The target was a BolA-like protein from Pezizomycotina fungi, possibly a single domain of it. The binding site covered an exposed stretch of β-strand and the helices flanking it.

Target sequence: MSASSGVTPESLKALLEEKVGAVHVEIADLSGGCGQMFEAVIVSQQFEKKTTLARHRLVNAALKEQIAAIHAWTPKCHTPEEWEKKKAQA

Starting nanobody: QVQLQESGGGLVQPGGSLRLSCAASGSISSFNNMGWYRQDPGKGRELVALIYRRGYKLYAGSVKGRFTISRDNAKNTVYLEMSSLKPEDTAVYYCNAYSSDVIGNSEDFWGQGTQVTVSS

Predicted starting complex, target first:
């Protein structure tokens, strides 16, 4: 296994809940468990009335240290209303 | 195995109130969210209200200010206080519980439904 970043889905979820007010989080480790590449679904009311860019800035500021420790970070930011509509279409 | 037991539906006059309850039992002791959907004959289910584990509440626009959702985590029970009821609130109301892990494995659980009829 390549060197681990020390960043885990559980640690990312906890920070998103604490700093971004996330009510729902899904994290995929795309690096086969090495903790180097993550894709995230993040649901928070703090994203209301914000552009995609503003939402990403909010998340990336909250996770600055973790993002610096990994190779790739891809957030998908939704409000609770957007997320529930997305689930209904799936 | 999860079972959802609904109660509190019935017939009420316009302007009246009802309180729905839904208790969850079985192998899952904590859900990401619980809530209520409703369905008119010949239509799909519509979200009415959800409450998330961390306490955030989401309402459909048509019920904001009239309905209140709450949750008793110790009893694994969700409540819907409905006031100022209108004929258009007539529907079968379904309890929903949603479980998801951090990597996105998820499952929805549904009750059998309870009829709410608002008629003069």
């Amino acid at each position: 296994m390549s060197a681990s970043s020390g960043v885990t889905p559980e640690s990312l979820k906890a920070l998103l809940e604490e700093k971004v007010g996330a009510v729902h989080v899904e994290i995929a480790d795309l690096s086969g468990g090495c903790g180097q590449m993550f894709e995230a679904v993040i649901v928070s009311q703090q994203f209301e009335k914000k552009t995609t860019l503003a939402r990403h800035r909010l998340v990336n500021a909250a996770l600055k240290e973790q993002i610096a420790a990994i190779h790739a970070w891809t957030p998908k930011c939704h409000t609770p209303e957007e997320w529930e509509k997305k689930k209904a279409q799936a | 195995q999860v079972q959802l037991q609904e109660s509190g539906g019935g017939l009420v006059q316009p302007g009246g109130s009802l309180r729905l309850s839904c208790a969850a039992s079985g192998s899952i002791s904590s859900f990401n969210n619980m809530g209520w959907y409703r369905q008119d004959p010949g239509k799909g289910r519509e979200l009415v209200a959800l409450i998330y584990r961390r306490g955030y509440k989401l309402y459909a626009g048509s019920v904001k200010g009239r309905f209140t959702i709450s949750r008793d985590n110790a009893k694994n029970t969700v409540y819907l206080e409905m006031s100022s009821l209108k004929p258009e609130d007539t529907a079968v109301y379904y309890c929903n519980a949603y479980s998801s892990d951090v990597i996105g494995n998820s499952e929805d659980f549904w009750g059998q439904g309870t009829q709410v009829t608002v008629s003069s």

All structures and outcomes here came from a structural model, so treat them as plausible predictions that no experiment has checked. Numbering is sequential along each chain and follows no antibody scheme.

At the start, the binder's CDR2 laid Tyr52 and Tyr56 against target Val23 and Pro80, while binder Leu47 and Leu50 met target Glu84. In CDR3, Tyr98 rested on target Lys87, and Val102 made a backbone hydrogen bond to target Ile27. Each mutant was compared with the incumbent, the best design up to that point.

The first mutant had asparagine in place of Tyr52 and arginine in place of Gly104, and was predicted to bind far more weakly. It had no reliable pose. Asparagine could hardly match the tyrosine's packing or its reach to hydrogen-bond with target Glu84, though the arginine in CDR3 may also have interfered.

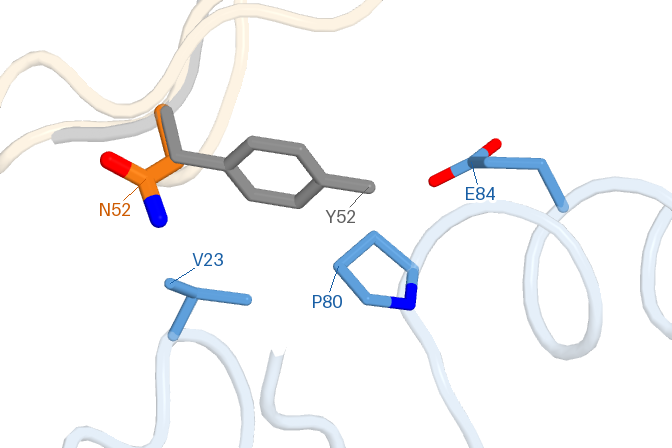
Asparagine in place of Tyr52, overlaid on the earlier pose near target Val23, Pro80 and Glu84, with the old side chain gray, the new one orange and target residues blue. Throughout, dashed lines are the polar contacts of just the one model drawn; the text counts only contacts that most of the models share.

With phenylalanine in place of Leu58 and glutamine in place of Val102, predicted affinity fell sharply. Leucine had touched target Pro80 and Glu81, and valine target Pro9, Lys13 and Ile27. Extra bulk at one patch or polarity at the other could explain why the pose became uncertain.

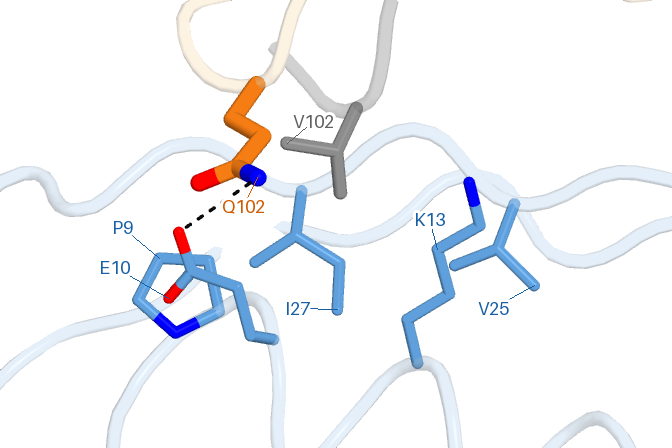
Glutamine in place of Val102, near target Pro9, Lys13 and Ile27.

Histidines in place of Arg54 and Ser100 were expected to hurt. Arg54 had formed a salt bridge with target Glu17, which a shorter, mostly neutral histidine would struggle to keep. Ser100 had only grazed target His24 and Glu26, and neither new ring could be placed with confidence.

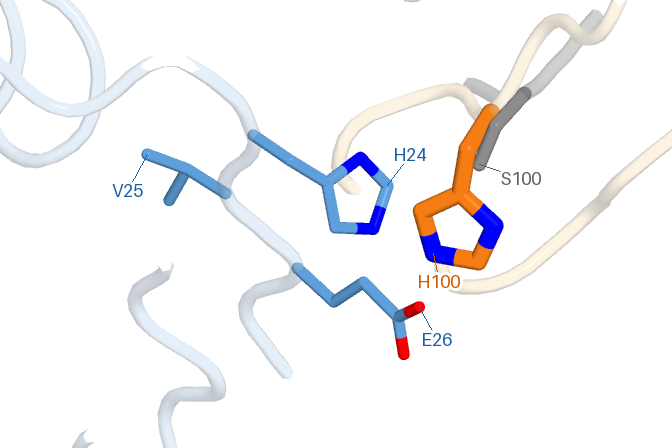
Histidine in place of Ser100, beside target His24, Val25 and Glu26.

Serine in place of Tyr56 plus arginine in place of Ser100 was far inferior by the score. No dependable complex emerged. Serine removed a ring that had covered target Val23, Gln45 and Pro80, while arginine may have crowded the target strand.

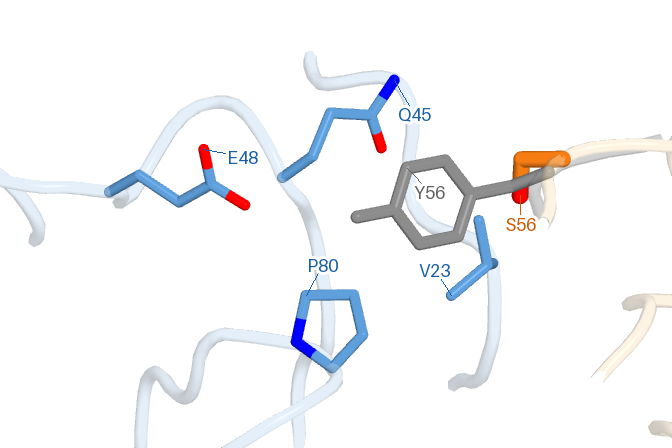
Serine in place of Tyr56, overlaid on the earlier pose near target Val23, Gln45 and Pro80.

Next came serine in place of Asn32 and arginine in place of Leu58, and predicted binding was much weaker. Asn32, in CDR1, had scarcely reached target His24. Losing leucine's nonpolar contact with target Pro80 seemed the likelier cause, but the pose was too uncertain to tell.

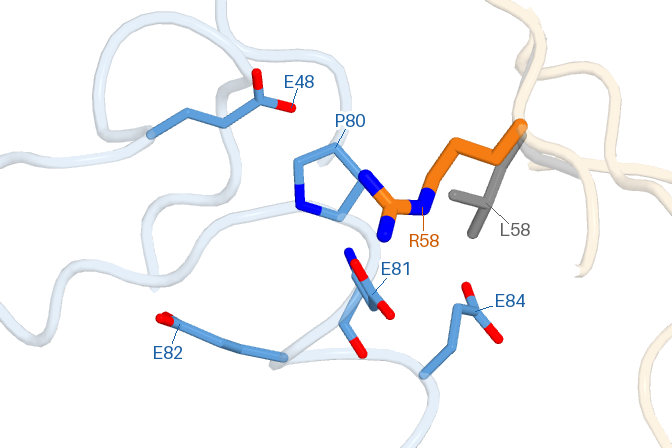
Arginine in place of Leu58, overlaid on the earlier pose near target Pro80, Glu81 and Glu84.

Leucine in place of Ser100 with histidine in place of Gly104 was expected to hurt badly. Both small CDR3 residues had skimmed target Glu26, and the mutant lacked a convincing pose. Perhaps there was little room, or the loop needed glycine's flexibility.

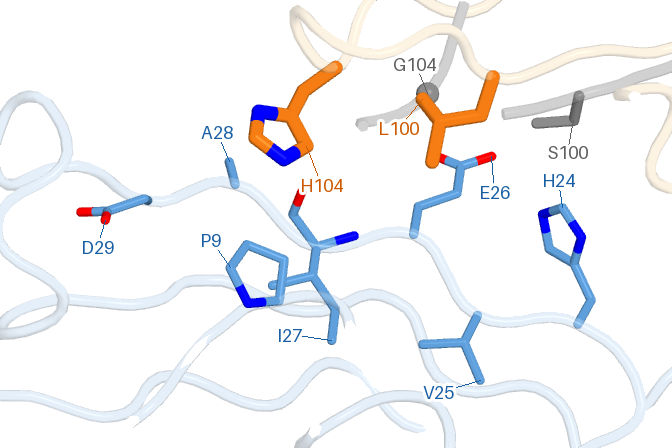
Leucine in place of Ser100 and histidine in place of Gly104, along target His24 to Asp29.

A mutant with tryptophan in place of Tyr52 and serine in place of Tyr56 was predicted to bind far more weakly. It altered both rings lying on target Val23 and Pro80, and no clear binding mode remained. One larger aromatic apparently could not stand in for the pair.

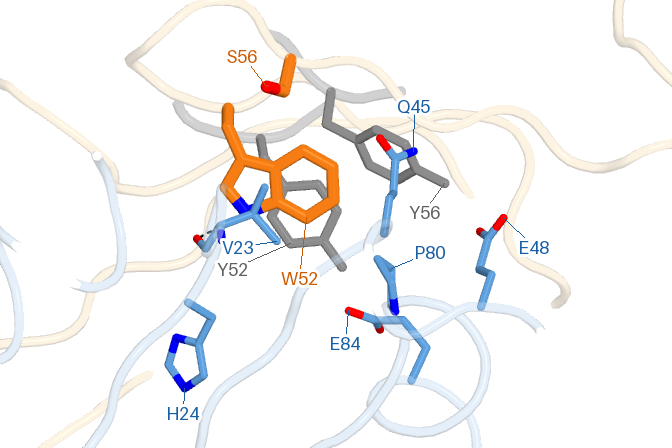
Tryptophan in place of Tyr52 and serine in place of Tyr56, near target Val23, Gln45, Pro80 and Glu84.

Threonine in place of Asn33 was predicted to bind more tightly, and this mutant became the incumbent. Old and new residues alike only brushed target Glu84 and Lys87, so those contacts did not explain the gain. A β-branched side chain may have changed how CDR1 sat.

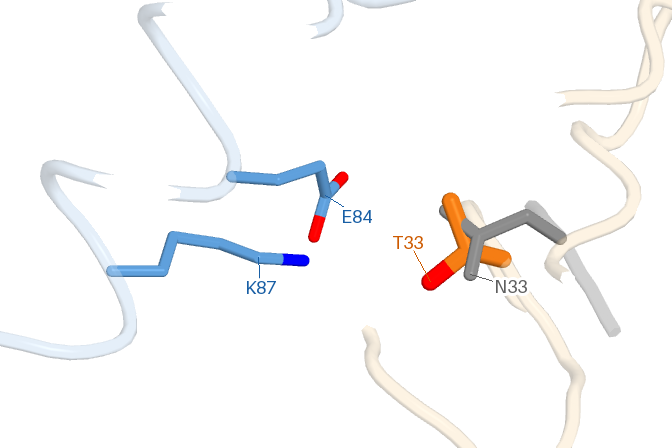
Threonine in place of Asn33, near target Glu84 and Lys87.

Combining serine in place of Asn32, proline in place of Lys57 and tryptophan in place of Tyr98 left predicted binding about level, so none was kept. Tryptophan added packing on target His24 but gave up a hydrogen bond that Tyr98 made to target Glu26 in the incumbent. Serine lost a hydrogen bond to target His24, and position 57 stayed off the interface. Elsewhere, binder Val102 regained contacts that had loosened in the incumbent, while Ser100 let go of target Glu26. Gains and losses plausibly cancelled.

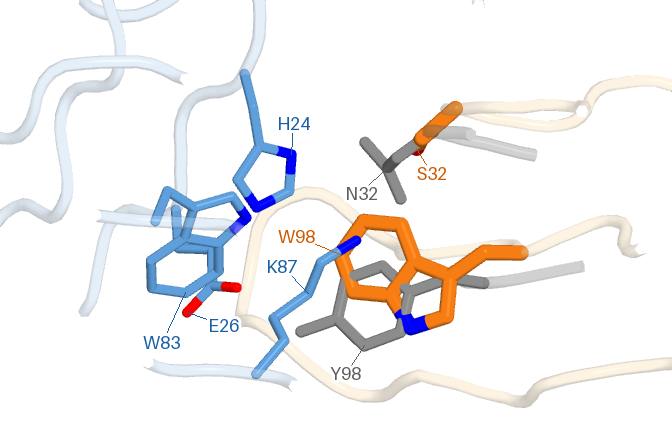
Tryptophan in place of Tyr98 and serine in place of Asn32, near target His24, Glu26, Trp83 and Lys87.

Threonine in place of Arg54 with tryptophan in place of Tyr98 was roughly equal by the score, and the incumbent stayed. Threonine met target Val23, and the indole spanned target His24, Trp83 and Lys87. That packing came at the cost of the polar links to target Glu17 and Glu26.

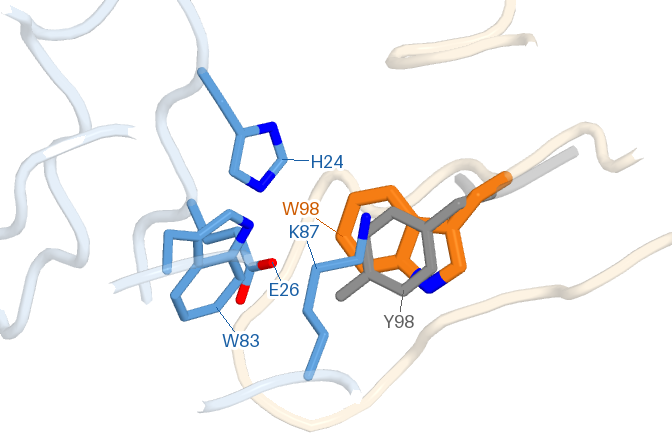
Tryptophan in place of Tyr98, among target His24, Glu26, Trp83 and Lys87.

On its own, threonine in place of Arg54 hardly moved predicted affinity and was not retained. It exchanged the salt bridge to target Glu17 for contact with target Val23. Exposed salt bridges often contribute little because water competes for both charges, which may be why the trade was even.

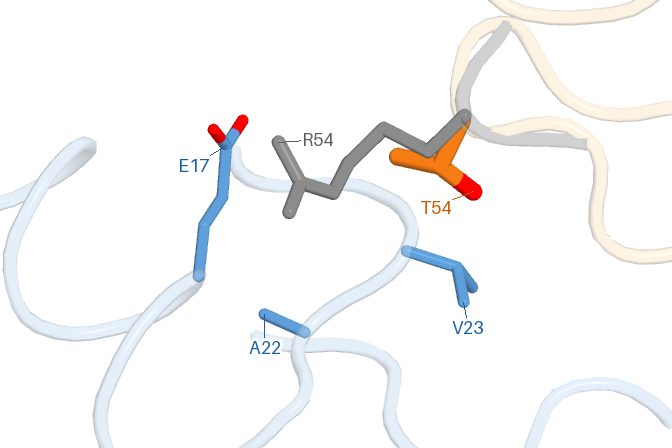
Threonine in place of Arg54, near target Glu17, Ala22 and Val23.

Predicted affinity dropped steeply with leucine in place of Thr33, phenylalanine in place of Leu50 and tryptophan in place of Asp101. Asp101 had made a salt bridge to target Lys13 and a backbone hydrogen bond to target Ile27. Tryptophan removed that charge, and the other mutations added bulk near target Glu84. Any of these could have left the pose unresolved.

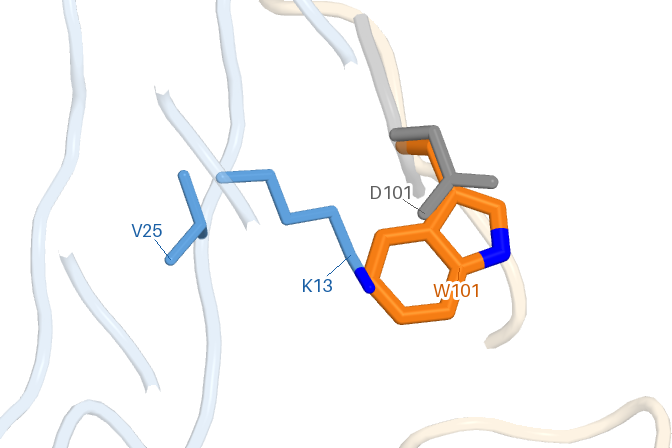
Tryptophan in place of Asp101, near target Lys13 and Val25.

With threonine in place of Arg54 and leucine in place of Val102, predicted binding was stronger, and both mutations were carried forward. In the incumbent, valine had only skimmed target Glu26 and Ile27. The longer leucine settled against both and reached target Ala28, Glu39, Ala40 and Val41. Threonine touched target Val23 and hydrogen-bonded to its backbone, although binder Asn32 and Tyr98 each lost a hydrogen bond. Since threonine alone had been neutral, leucine probably supplied the gain, by itself or in concert with it.

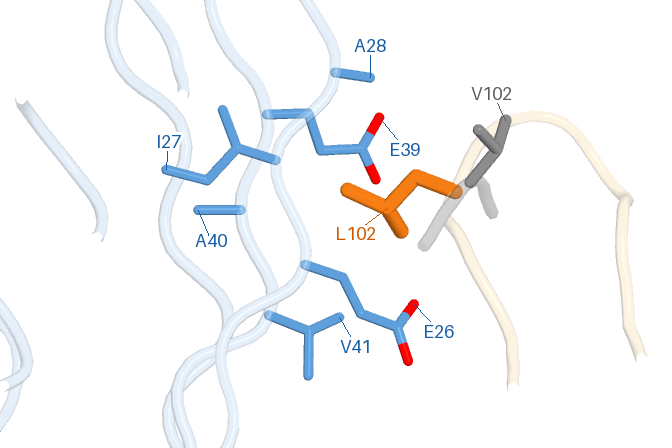
Leucine in place of Val102, with the old binder overlaid on the new pose, near target Glu26 to Ala28 and Glu39 to Val41.

Serine in place of Asn32, isoleucine in place of Met34 and tryptophan in place of Tyr98 together were superior by the score, giving a new incumbent. Tyrosine had leaned on target Lys87 alone, whereas the broader indole also covered target His24 and Trp83. Serine eased away from that histidine, and position 34 made no lasting contact. Binder Leu102 shifted toward target Pro9 and Glu10, while Thr33 and Ser100 lost hydrogen bonds. The aromatic packing was a tempting explanation, but earlier mutants containing Trp98 had been neutral, so Ile34 or the changed background may have mattered.

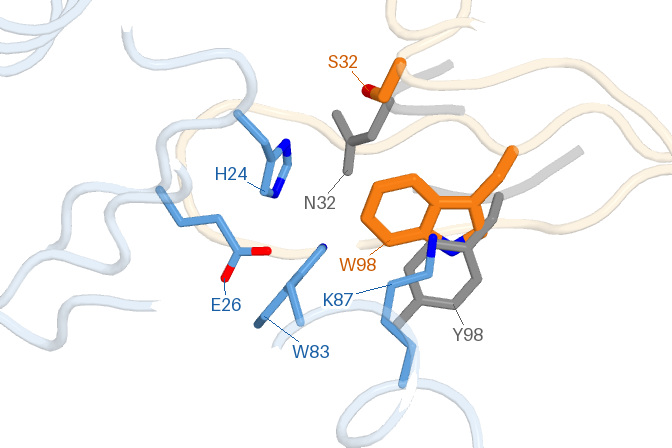
Tryptophan in place of Tyr98 and serine in place of Asn32, beside target His24, Glu26, Trp83 and Lys87.

The mutant with isoleucine in place of Tyr52, alanine in place of Ile103 and valine in place of Gly104 was predicted to bind much more weakly. It could not be positioned reliably. Isoleucine had neither a ring for target Val23 and Pro80 nor a hydroxyl for target Glu84. The two CDR3 residues had made only glancing contacts, but may have shaped the loop.

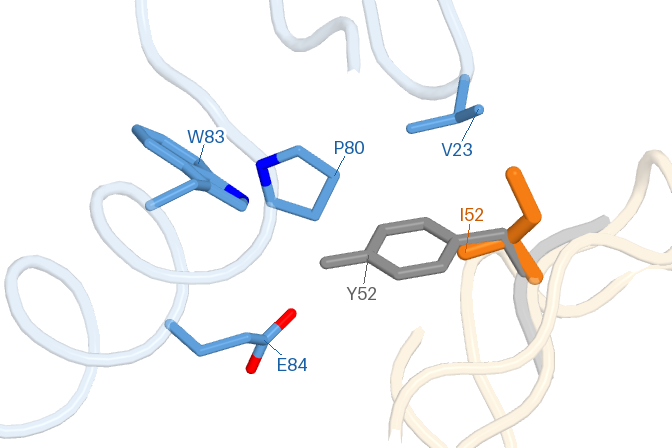
Isoleucine in place of Tyr52, overlaid on the earlier pose near target Val23, Pro80, Trp83 and Glu84.

Serine in place of Trp98 and arginine in place of Gly104 lowered predicted affinity greatly. Neither new residue held a steady contact. The packing on target His24, Trp83 and Lys87 vanished, and binder Leu102 came away from target Pro9, Glu10 and Lys13, suggesting that the disturbance spread through CDR3.

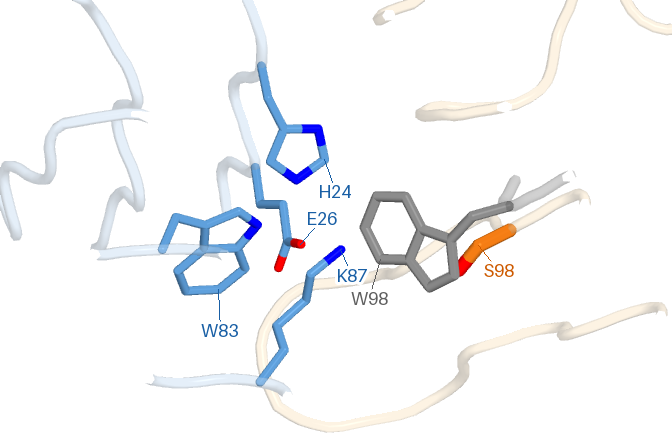
Serine in place of Trp98, near target His24, Glu26, Trp83 and Lys87.

Isoleucine in place of Thr33 with lysine in place of Arg53 was far inferior by the score. Arg53 had bridged to target Glu17 while lying near the like-charged target Lys13. Lysine kept the charge, so arginine's geometry or threonine's small polar side chain may have counted, but there was no trustworthy pose to settle it.

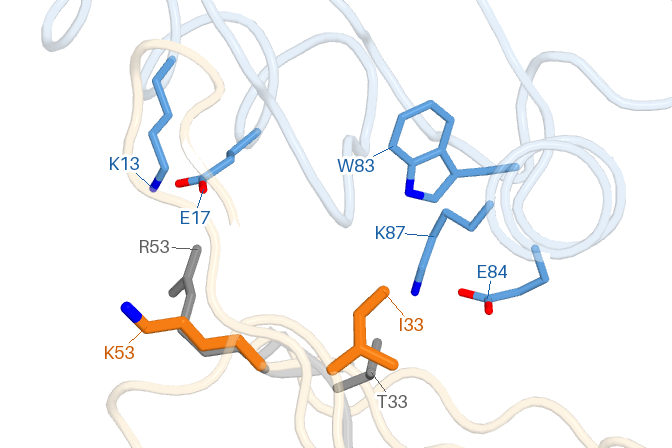
Isoleucine in place of Thr33 and lysine in place of Arg53, near target Lys13, Glu17, Glu84 and Lys87.

For threonine in place of Leu50 and isoleucine in place of Leu58, predicted binding was far weaker. Both leucines had pressed against target Glu84. Threonine now hardly reached it, and isoleucine kept only target Pro80. Binder Leu102 also lost its helix contacts. New hydrogen bonds from binder Ser32, Thr33 and Ser100 apparently could not repay the lost packing.

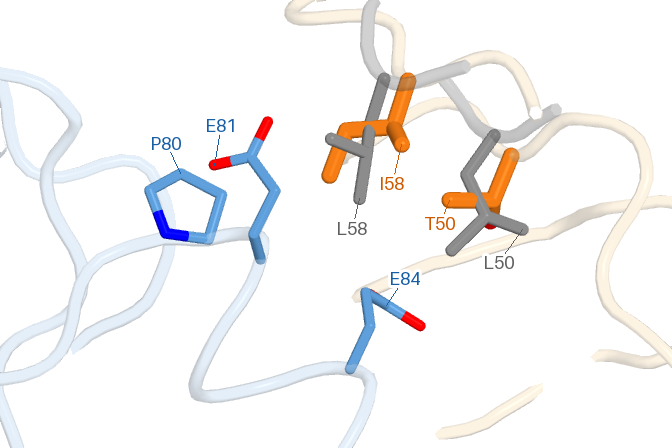
Isoleucine in place of Leu58 and threonine in place of Leu50, near target Pro80, Glu81 and Glu84.

Leucine in place of Tyr56, tryptophan in place of Leu58 and tyrosine in place of Trp98 were together expected to hurt severely. They reshaped two contacts with target Pro80 and shrank the ring facing target His24 and Trp83. With the pose in doubt, their shares could not be separated.

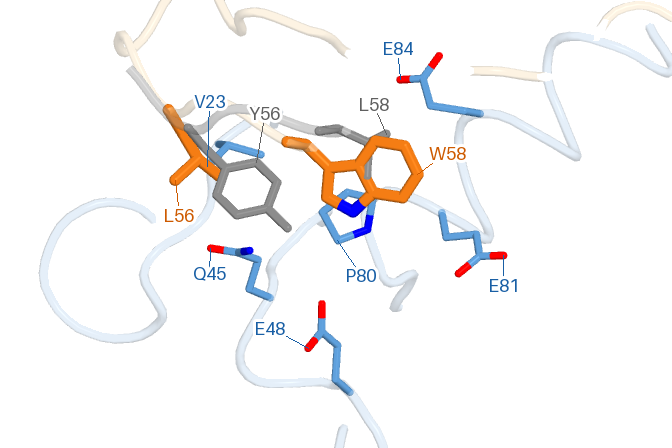
Leucine in place of Tyr56 and tryptophan in place of Leu58, near target Val23, Gln45, Pro80 and Glu84.

The best design overall carried Ser32, Thr33, Ile34, Thr54, Trp98 and Leu102. It had a confidently modelled interface and was predicted to bind far more tightly than the starting nanobody.

Final sequence: QVQLQESGGGLVQPGGSLRLSCAASGSISSFSTIGWYRQDPGKGRELVALIYRTGYKLYAGSVKGRFTISRDNAKNTVYLEMSSLKPEDTAVYYCNAWSSDLIGNSEDFWGQGTQVTVSS

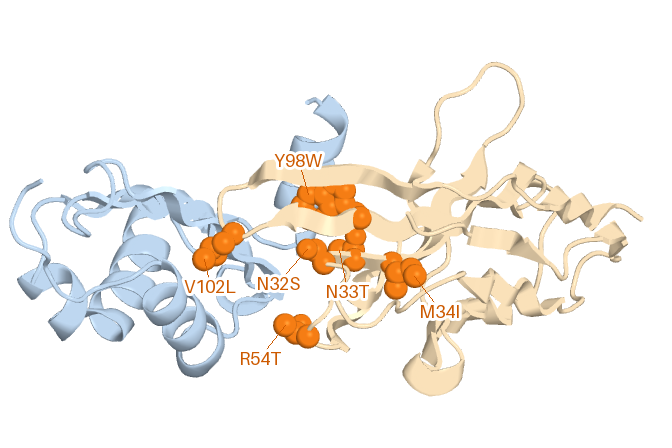
The final complex, with the target pale blue, the binder pale orange and side chains that differ from the start as orange spheres.

For this target, the predictions favored closely fitted aromatic and aliphatic packing, even against charged residues. In CDR2, that meant tyrosines at 52 and 56 over target Val23 and Pro80, with Tyr52 hydrogen-bonding to target Glu84. Leucines at 50 and 58 joined framework Leu47 against that same glutamate. Binder Arg53 paired with target Glu17, while position 54 did not need a charge. In CDR3, the favored combination had tryptophan at 98 across target His24, Trp83 and Lys87, and leucine at 102 against target Pro9, Glu10, Lys13 and Ile27, with a backbone hydrogen bond to Ile27.

The predictions disfavored mutants that replaced the CDR2 tyrosines or the leucines at 50 and 58, enlarged Ser100 or Gly104, or put a larger hydrophobic residue at 33. Those mutations always came with others, so each is a reason for caution and none is an isolated effect.